Reading an antibody interface on a DUF6457 protein

The surface this antibody Fv covers has two main parts: a helix and adjoining loop rich in charged side chains, and a C-terminal tail with several prolines and an acidic end. The target is a DUF6457 domain-containing protein from Nocardioidaceae. All structures and outcomes here are predictions, with no experiment behind them.

Target sequence: MNLQQWTDEVRAALDIEVEPDLRAILDTARDVAHGVERPAAPVTAFLIGYAAGVRGGSVRDIEDVDAAVRNLVPTPPADDA

Starting Fv: VH: QVKLVESGGGVVQPGRSLRLSCEASGFSFSYYLMHWVRQAPGKGLEWVAVIMLGEDEKYYADSVKGRFTISRDNSKNTVFMQMDSLRAEDTAVYYCHRPSYYNRNVAAYWGQGTLVTVSS VL: DIQMTQSPSTLSASVGDRVTITCRASQFTHFPLAWYQQKPGKAPKLLIYKADELESGVPSRFSGSGSETHFTLTISSLQPDDVATYYCQEDDYGLLTFGQGTKVEIK

Here is the predicted structure of the unmutated complex.
Amino acid sequence: MNLQQWTDEVRAALDIEVEPDLRAILDTARDVAHGVERPAAPVTAFLIGYAAGVRGGSVRDIEDVDAAVRNLVPTPPADDA
Amino acid sequence: QVKLVESGGGVVQPGRSLRLSCEASGFSFSYYLMHWVRQAPGKGLEWVAVIMLGEDEKYYADSVKGRFTISRDNSKNTVFMQMDSLRAEDTAVYYCHRPSYYNRNVAAYWGQGTLVTVSS
Amino acid sequence: DIQMTQSPSTLSASVGDRVTITCRASQFTHFPLAWYQQKPGKAPKLLIYKADELESGVPSRFSGSGSETHFTLTISSLQPDDVATYYCQEDDYGLLTFGQGTKVEIK
């Protein structure tokens, strides 16, 4: 079983109609793991889902919450010239 | 200019210890994961260890767990590796490596390496 | 957990040939894949990141493609300066895995 099949099974079991952008979720998780710590990645993914759900759970709600979270992750300063 | 300079390699007998250092310059060191990657003579690249942004968050390849300890000192822009209970199979060039953060358009860098030889 | 297998292990080609190196993951990988070039006695040099993005300063004859379990590095017209060993590399949230390498030679 792969990630897409697992996701489809969970969505069916939980009656989730939204089709999540798995690439975007994984990219945010990676940014959090690198910029905060590895265990923070799954915790942050959970918090994004929760916050988006409270807002209505639309694709737009997910994208807005994801963007807000990405802005919290520290960005490295540019390398010295 | 990003620069990574390894030191501390040498020739030692099995069972002995060595401590490697990597001095970093040209970037905001505390924002980056740092790796050790090794390469045995005539062989491919093998990941050894990573230290995350937090000085206490570390991960190791199975081949070195319990024997090697990675650490960092952000005030000195330096990453270390304490290598205990050295074995012949640990013979390699050890590279210090700053990874690419592809979502942040951040380039990867490598030092020139330091040679560790473990032999009788 | 993920093993990266490159093929071929050694490749001989003529100057001007199109060269393709493959990297296969033992499991579906969702992590960015990089390609490194290493010349004897030198540290590795990043060529490709995110499977298909060219690093700054790398000649345009290099390209990468693929996703999931199958990735390729292509040199559209092999040059003498491209004689090296090439490695694919996967990054599992800071845990790295390298392919075993592909040595490219000129006939």

Numbering runs sequentially along each chain, without an antibody scheme. Each candidate is built on and compared with the baseline, the best design so far.

1. Heavy-chain Met52Phe (CDR-H2) with light-chain Tyr93Leu (CDR-L3) is predicted to strengthen binding. Phe52 lies against target Arg38 as methionine did, and a ring suits arginine's flat guanidinium group. Leu93 keeps the tyrosine's contacts with target Ala29, Arg30, Ala33 and Arg38, while light-chain Asp91 gains a hydrogen bond to target His34. Either mutation could be responsible, and both enter the baseline.

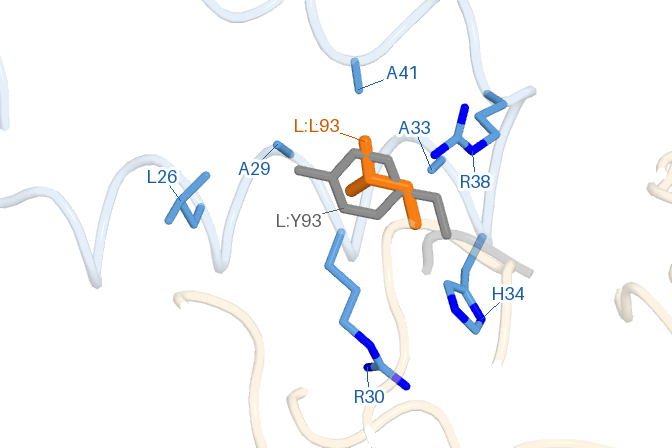
Light-chain Tyr93Leu beside target Ala29, Arg30, Ala33 and Arg38, with the old side chain gray, the new one orange and target residues blue. Dashes in these pictures mark polar contacts in a single prediction; the text counts only contacts that most of the models share.

2. Heavy-chain Tyr32Asp (CDR-H1), Phe52Ile and Tyr102Asp (CDR-H3) are expected to hurt badly. The original rings rest on target Pro76, Arg38 and Arg30, respectively. No reliable binding arrangement emerges, so lost aromatic packing is only a plausible explanation. The baseline stays.

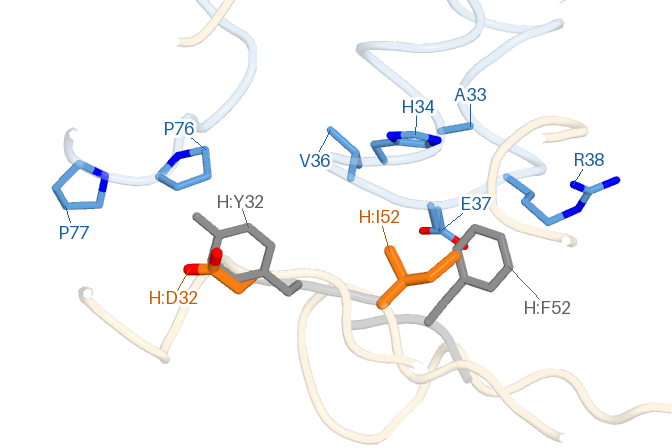
Heavy-chain Phe52Ile and Tyr32Asp with target Arg38 and Pro76.

3. Light-chain Phe28Leu (CDR-L1) and Leu93Met are predicted to be neutral. Leu28 still touches target Asn2, and Met93 reproduces the leucine's contacts. Both sites seem to accept another hydrophobic side chain, but neither mutation is kept.

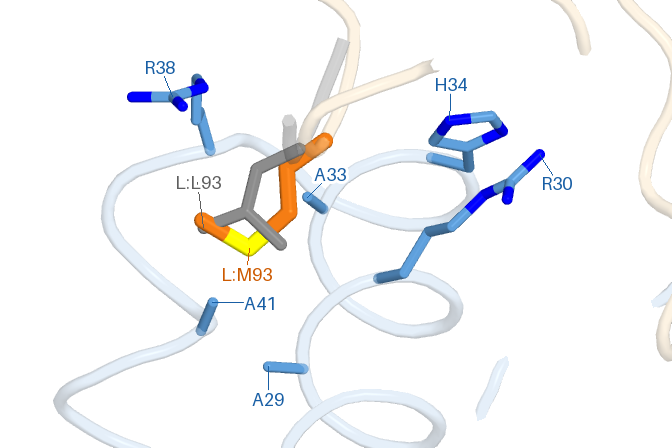
Light-chain Leu93Met with target Ala29, Arg30, Ala33 and Arg38.

4. With heavy-chain Tyr32Met and Arg98Gln (CDR-H3) plus light-chain Asp91Glu, the modelled interaction gets weaker. Glu91 preserves the salt bridge to target Arg30 and the hydrogen bond to His34. However, Met32 only grazes target Pro76, and uncharged Gln98 gives up the salt bridge to target Asp79. Other tail contacts go too, suggesting a looser hold there, and the candidate is dropped.

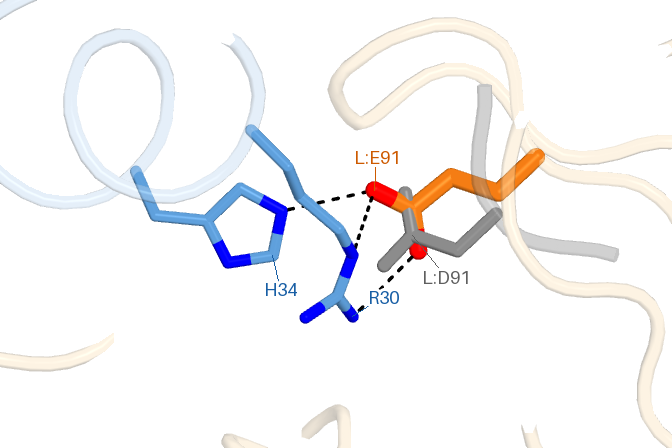
Light-chain Asp91Glu with target Arg30 and His34.

5. Heavy-chain Phe52Ile and Arg98Met are predicted to destabilize the complex severely. They remove the ring on target Arg38 and the charge pairing with target Asp79, and the Fv cannot be placed with confidence. Ile52 also appears in candidate 2, which makes it a suspect, although it is never tested alone. Neither is kept.

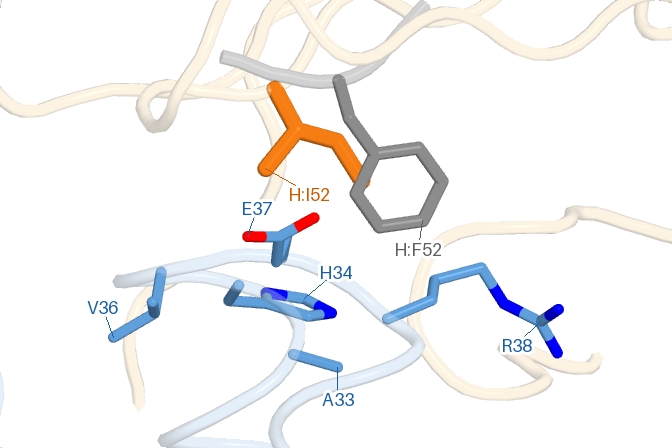
Heavy-chain Phe52Ile with target Ala33, Glu37 and Arg38.

6. Heavy-chain Tyr59His (CDR-H2) and Tyr101Ile (CDR-H3) leave predicted binding about the same. His59 hardly reaches target Arg38, and Ile101 keeps target Pro76 but loses His34. New packing by heavy-chain Tyr31 on target Pro74, and Phe52 on target Ala33 and Glu37, may compensate. The baseline is unchanged.

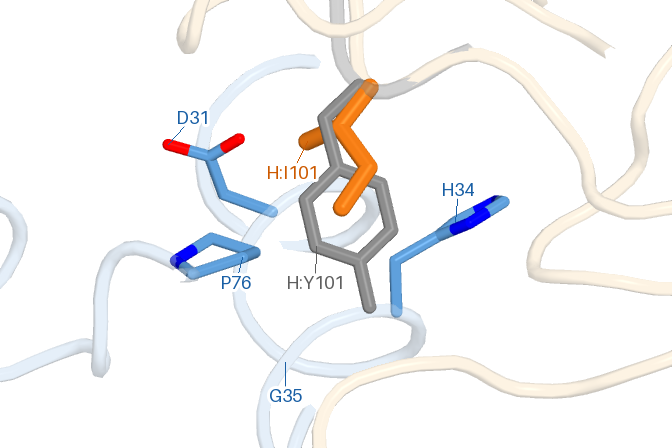
Heavy-chain Tyr101Ile with target His34 and Pro76.

7. Heavy-chain Arg98Lys with light-chain Lys50Trp (CDR-L2) is predicted to be deleterious. Lys98 retains the salt bridge to target Asp79. Position 50 trades a backbone hydrogen bond with target Arg23 for packing on target Asp27. A bulky ring may suit that acidic spot less well than lysine, though the cause is not isolated. Both are discarded.

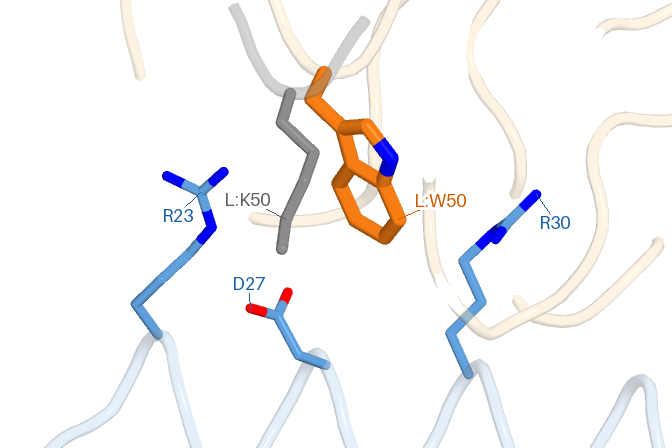
Light-chain Lys50Trp with target Arg23, Asp27 and Arg30.

8. For heavy-chain Gly26Asn (CDR-H1) and light-chain Gly94Thr (CDR-L3), the prediction is much weaker binding. Asn26 keeps the backbone hydrogen bond to target Asp80, and Thr94 adds packing on target Ala33 and His34, while heavy-chain contacts with target Gly35 and Ala81 disappear. That hardly explains so large a drop; perhaps the loops need glycine's conformational freedom. Both glycines stay.

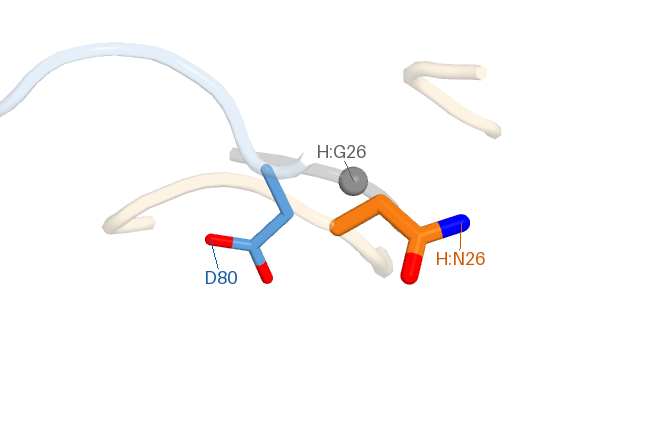
Heavy-chain Gly26Asn with target Asp80.

9. Heavy-chain Tyr32Ile, Phe52Trp and Arg104Ile (CDR-H3) are expected to hurt. Ile32 still meets target Pro76, and Trp52 adds a hydrogen bond to the backbone of target Ala33. Ile104 packs on the tail but cannot make arginine's hydrogen bonds to target Arg70, Val73 and Thr75, a possible source of the loss. The set is dropped.

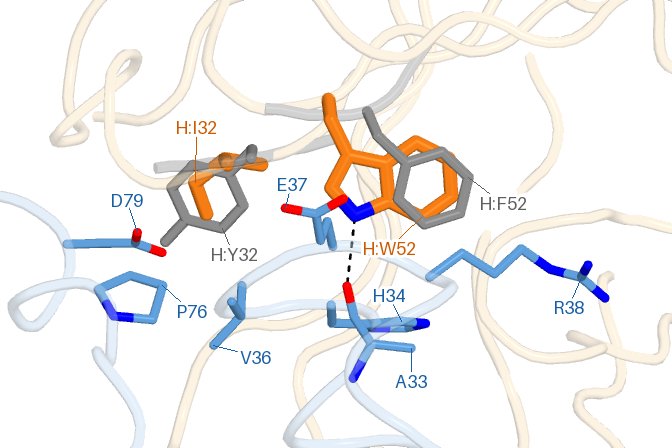
Heavy-chain Phe52Trp and Tyr32Ile with target Ala33, Glu37, Arg38 and Pro76.

10. Heavy-chain Gly26Asn and Phe52Leu, with light-chain Pro32Ile (CDR-L1), are predicted to weaken binding. Ile32 touches target Arg30 as proline did, but Leu52 only brushes target Arg38, perhaps for want of a flat face. Asn26 keeps its bond to target Asp80 and again coincides with heavy-chain Gln1 losing target Ala81. None is carried forward.

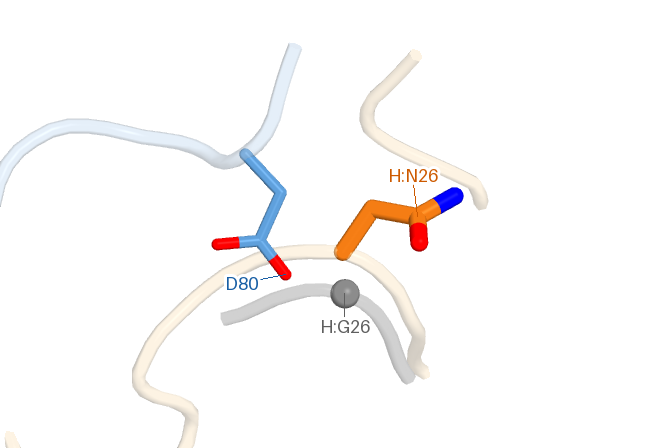
Heavy-chain Gly26Asn next to target Asp80.

11. The modelled interaction gets far weaker with heavy-chain Leu33Phe (CDR-H1) and Tyr102Asn. Phe33 reaches target Ala33 as well as His34, but small, polar Asn102 loses the tyrosine's packing on target Arg30. Neighboring CDR-H3 residues also lose contacts with target Arg30 and His34, suggesting that crowding or a missing ring unseats the loop. The baseline stands.

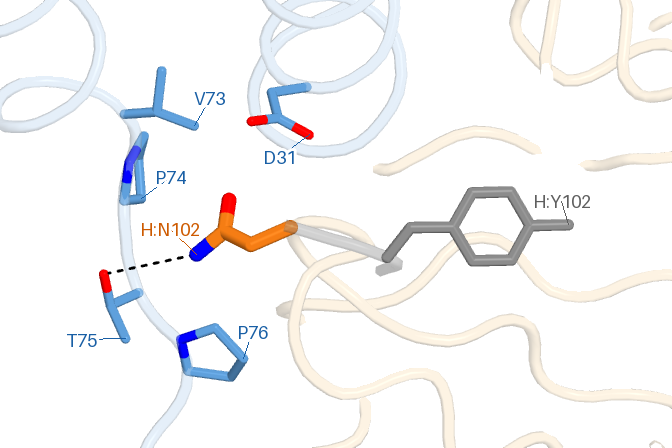
Heavy-chain Tyr102Asn with target Asp31 and Val73 through Pro76, the old binder overlaid on the new pose.

12. Heavy-chain Leu53Arg (CDR-H2) and Val106Tyr (CDR-H3) are predicted to stabilize the complex. Leucine simply rests on target Gly35, whereas the longer arginine also hydrogen-bonds to its backbone and reaches target Pro74, linking helix and tail. Position 106 has no persistent target contact either way, so Arg53 is the likelier contributor, though an indirect effect of Tyr106 is possible. Both join the baseline.

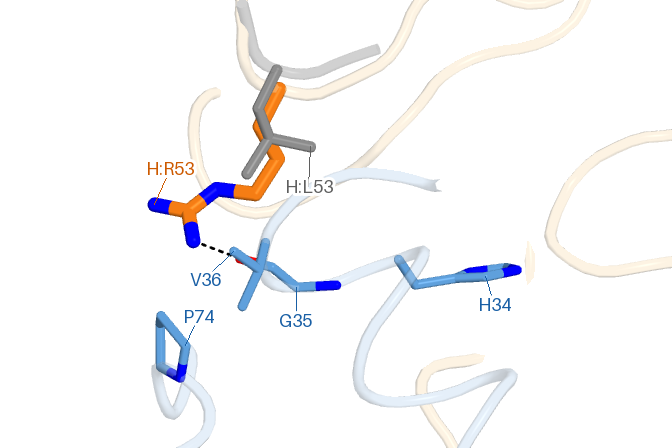
Heavy-chain Leu53Arg with target Gly35 and Pro74.

13. Heavy-chain Tyr59Ile plus light-chain Glu53Ser (CDR-L2) and Asp91Phe are predicted to be strongly deleterious. No trustworthy pose results. In the baseline, Tyr59 touches target Arg38 and Glu53 has no lasting target contact. Phenylalanine cannot replace Asp91's polar bonds to target Arg30 and His34, making it the leading suspect. All are discarded.

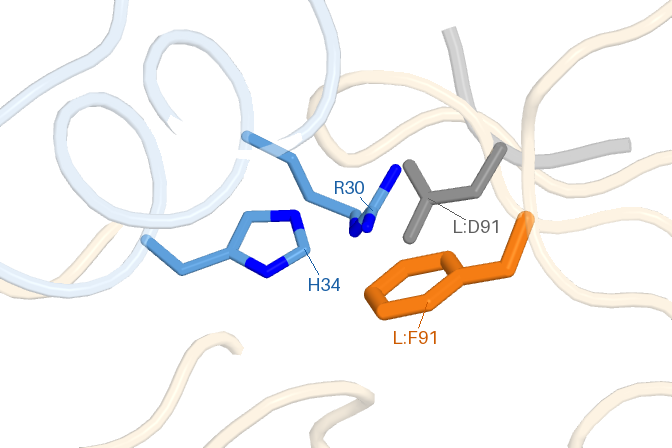
Light-chain Asp91Phe with target Arg30 and His34.

14. Heavy-chain Phe27Met (CDR-H1) and Leu33Arg are expected to hurt substantially. Position 27 remains marginal to the target's tail, and Arg33 still touches target His34. As with Phe33, however, heavy-chain Pro99 and Ser100 lose their contacts with target His34 and Arg30, so a larger residue here may displace CDR-H3. Neither is adopted.

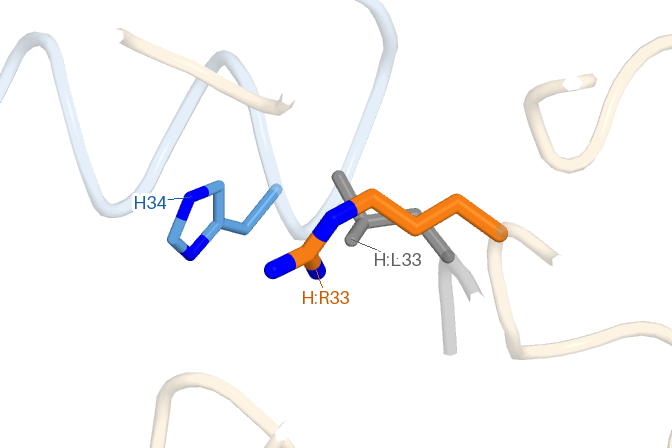
Heavy-chain Leu33Arg with target His34.

15. Heavy-chain Glu55Gly (CDR-H2) and Asn103Arg (CDR-H3), with light-chain Pro32Asp, are predicted to be beneficial. Arg103 keeps the hydrogen bond to target Arg70's backbone, despite their like charges, and adds packing on target Asp31, Val73 and Thr75 and a hydrogen bond to Thr75. Asp32 adds a salt bridge to target Arg30, which proline could only rest against. Position 55 has no stable target contact before or after. The credit cannot be divided, and all three enter the baseline.

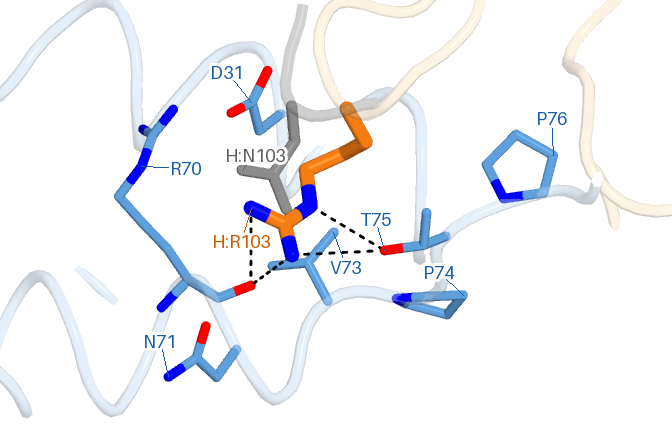
Heavy-chain Asn103Arg with target Asp31, Arg70, Val73 and Thr75.

16. Heavy-chain Tyr109Asn (CDR-H3) with light-chain Asp92Glu (CDR-L3) is predicted to destabilize the complex. Asn109 loses a faint contact with target Asp79. Glu92 keeps the backbone hydrogen bond to target Arg38 but loses the salt bridge, suggesting that the extra methylene misplaces the charge. The baseline stays.

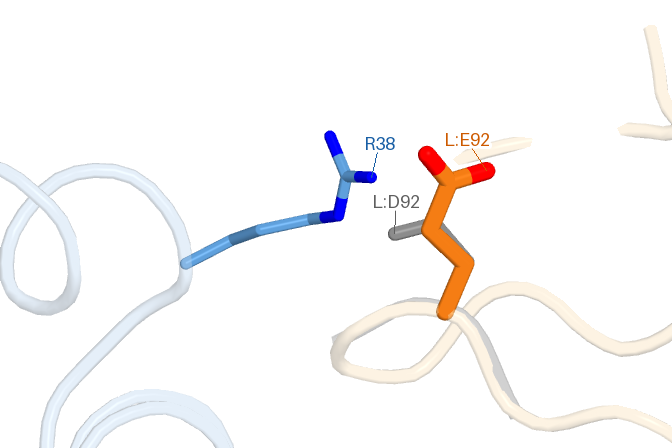
Light-chain Asp92Glu with target Arg38.

Candidate 15 is the best overall, with predicted binding far better than the start, although its modelled interface is only moderately confident. It carries heavy-chain Met52Phe, Leu53Arg, Glu55Gly, Asn103Arg and Val106Tyr, and light-chain Pro32Asp and Tyr93Leu.

Final Fv: VH: QVKLVESGGGVVQPGRSLRLSCEASGFSFSYYLMHWVRQAPGKGLEWVAVIFRGGDEKYYADSVKGRFTISRDNSKNTVFMQMDSLRAEDTAVYYCHRPSYYRRNYAAYWGQGTLVTVSS VL: DIQMTQSPSTLSASVGDRVTITCRASQFTHFDLAWYQQKPGKAPKLLIYKADELESGVPSRFSGSGSETHFTLTISSLQPDDVATYYCQEDDLGLLTFGQGTKVEIK

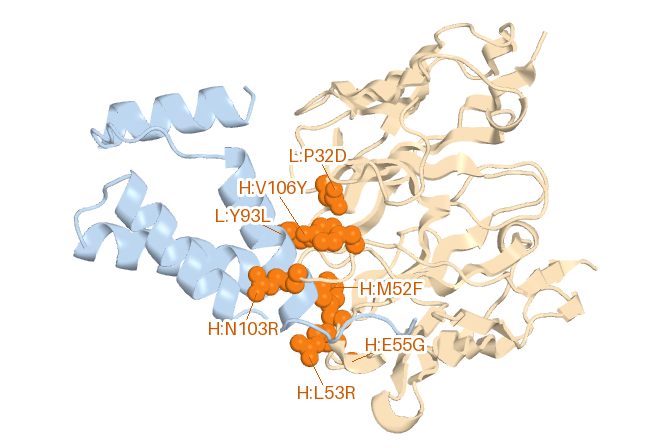
The final complex, with the target pale blue, the binder pale orange and side chains that differ from the start as orange spheres.

Since every candidate combines mutations, the preferences at single positions are inferences. Around target Arg30 and Arg38, the predictions favor aspartates at light-chain 32, 91 and 92, aromatic rings at heavy-chain 52 and 102, and a hydrophobic residue such as leucine at light-chain 93. Toward the tail, they favor tyrosine at heavy-chain 32 against target Pro76, arginine at heavy-chain 98 opposite target Asp79, and long hydrogen-bond donors, here arginines, at heavy-chain 53, 103 and 104.

The predictions argue against enlarging heavy-chain Leu33 beside target His34, putting isoleucine or leucine at heavy-chain 52, shrinking heavy-chain Tyr102 to a small polar residue, and replacing heavy-chain Gly26 or light-chain Gly94. They also disfavor candidates that break the salt bridges to target Arg30, Arg38 or Asp79, even through a swap that preserves charge.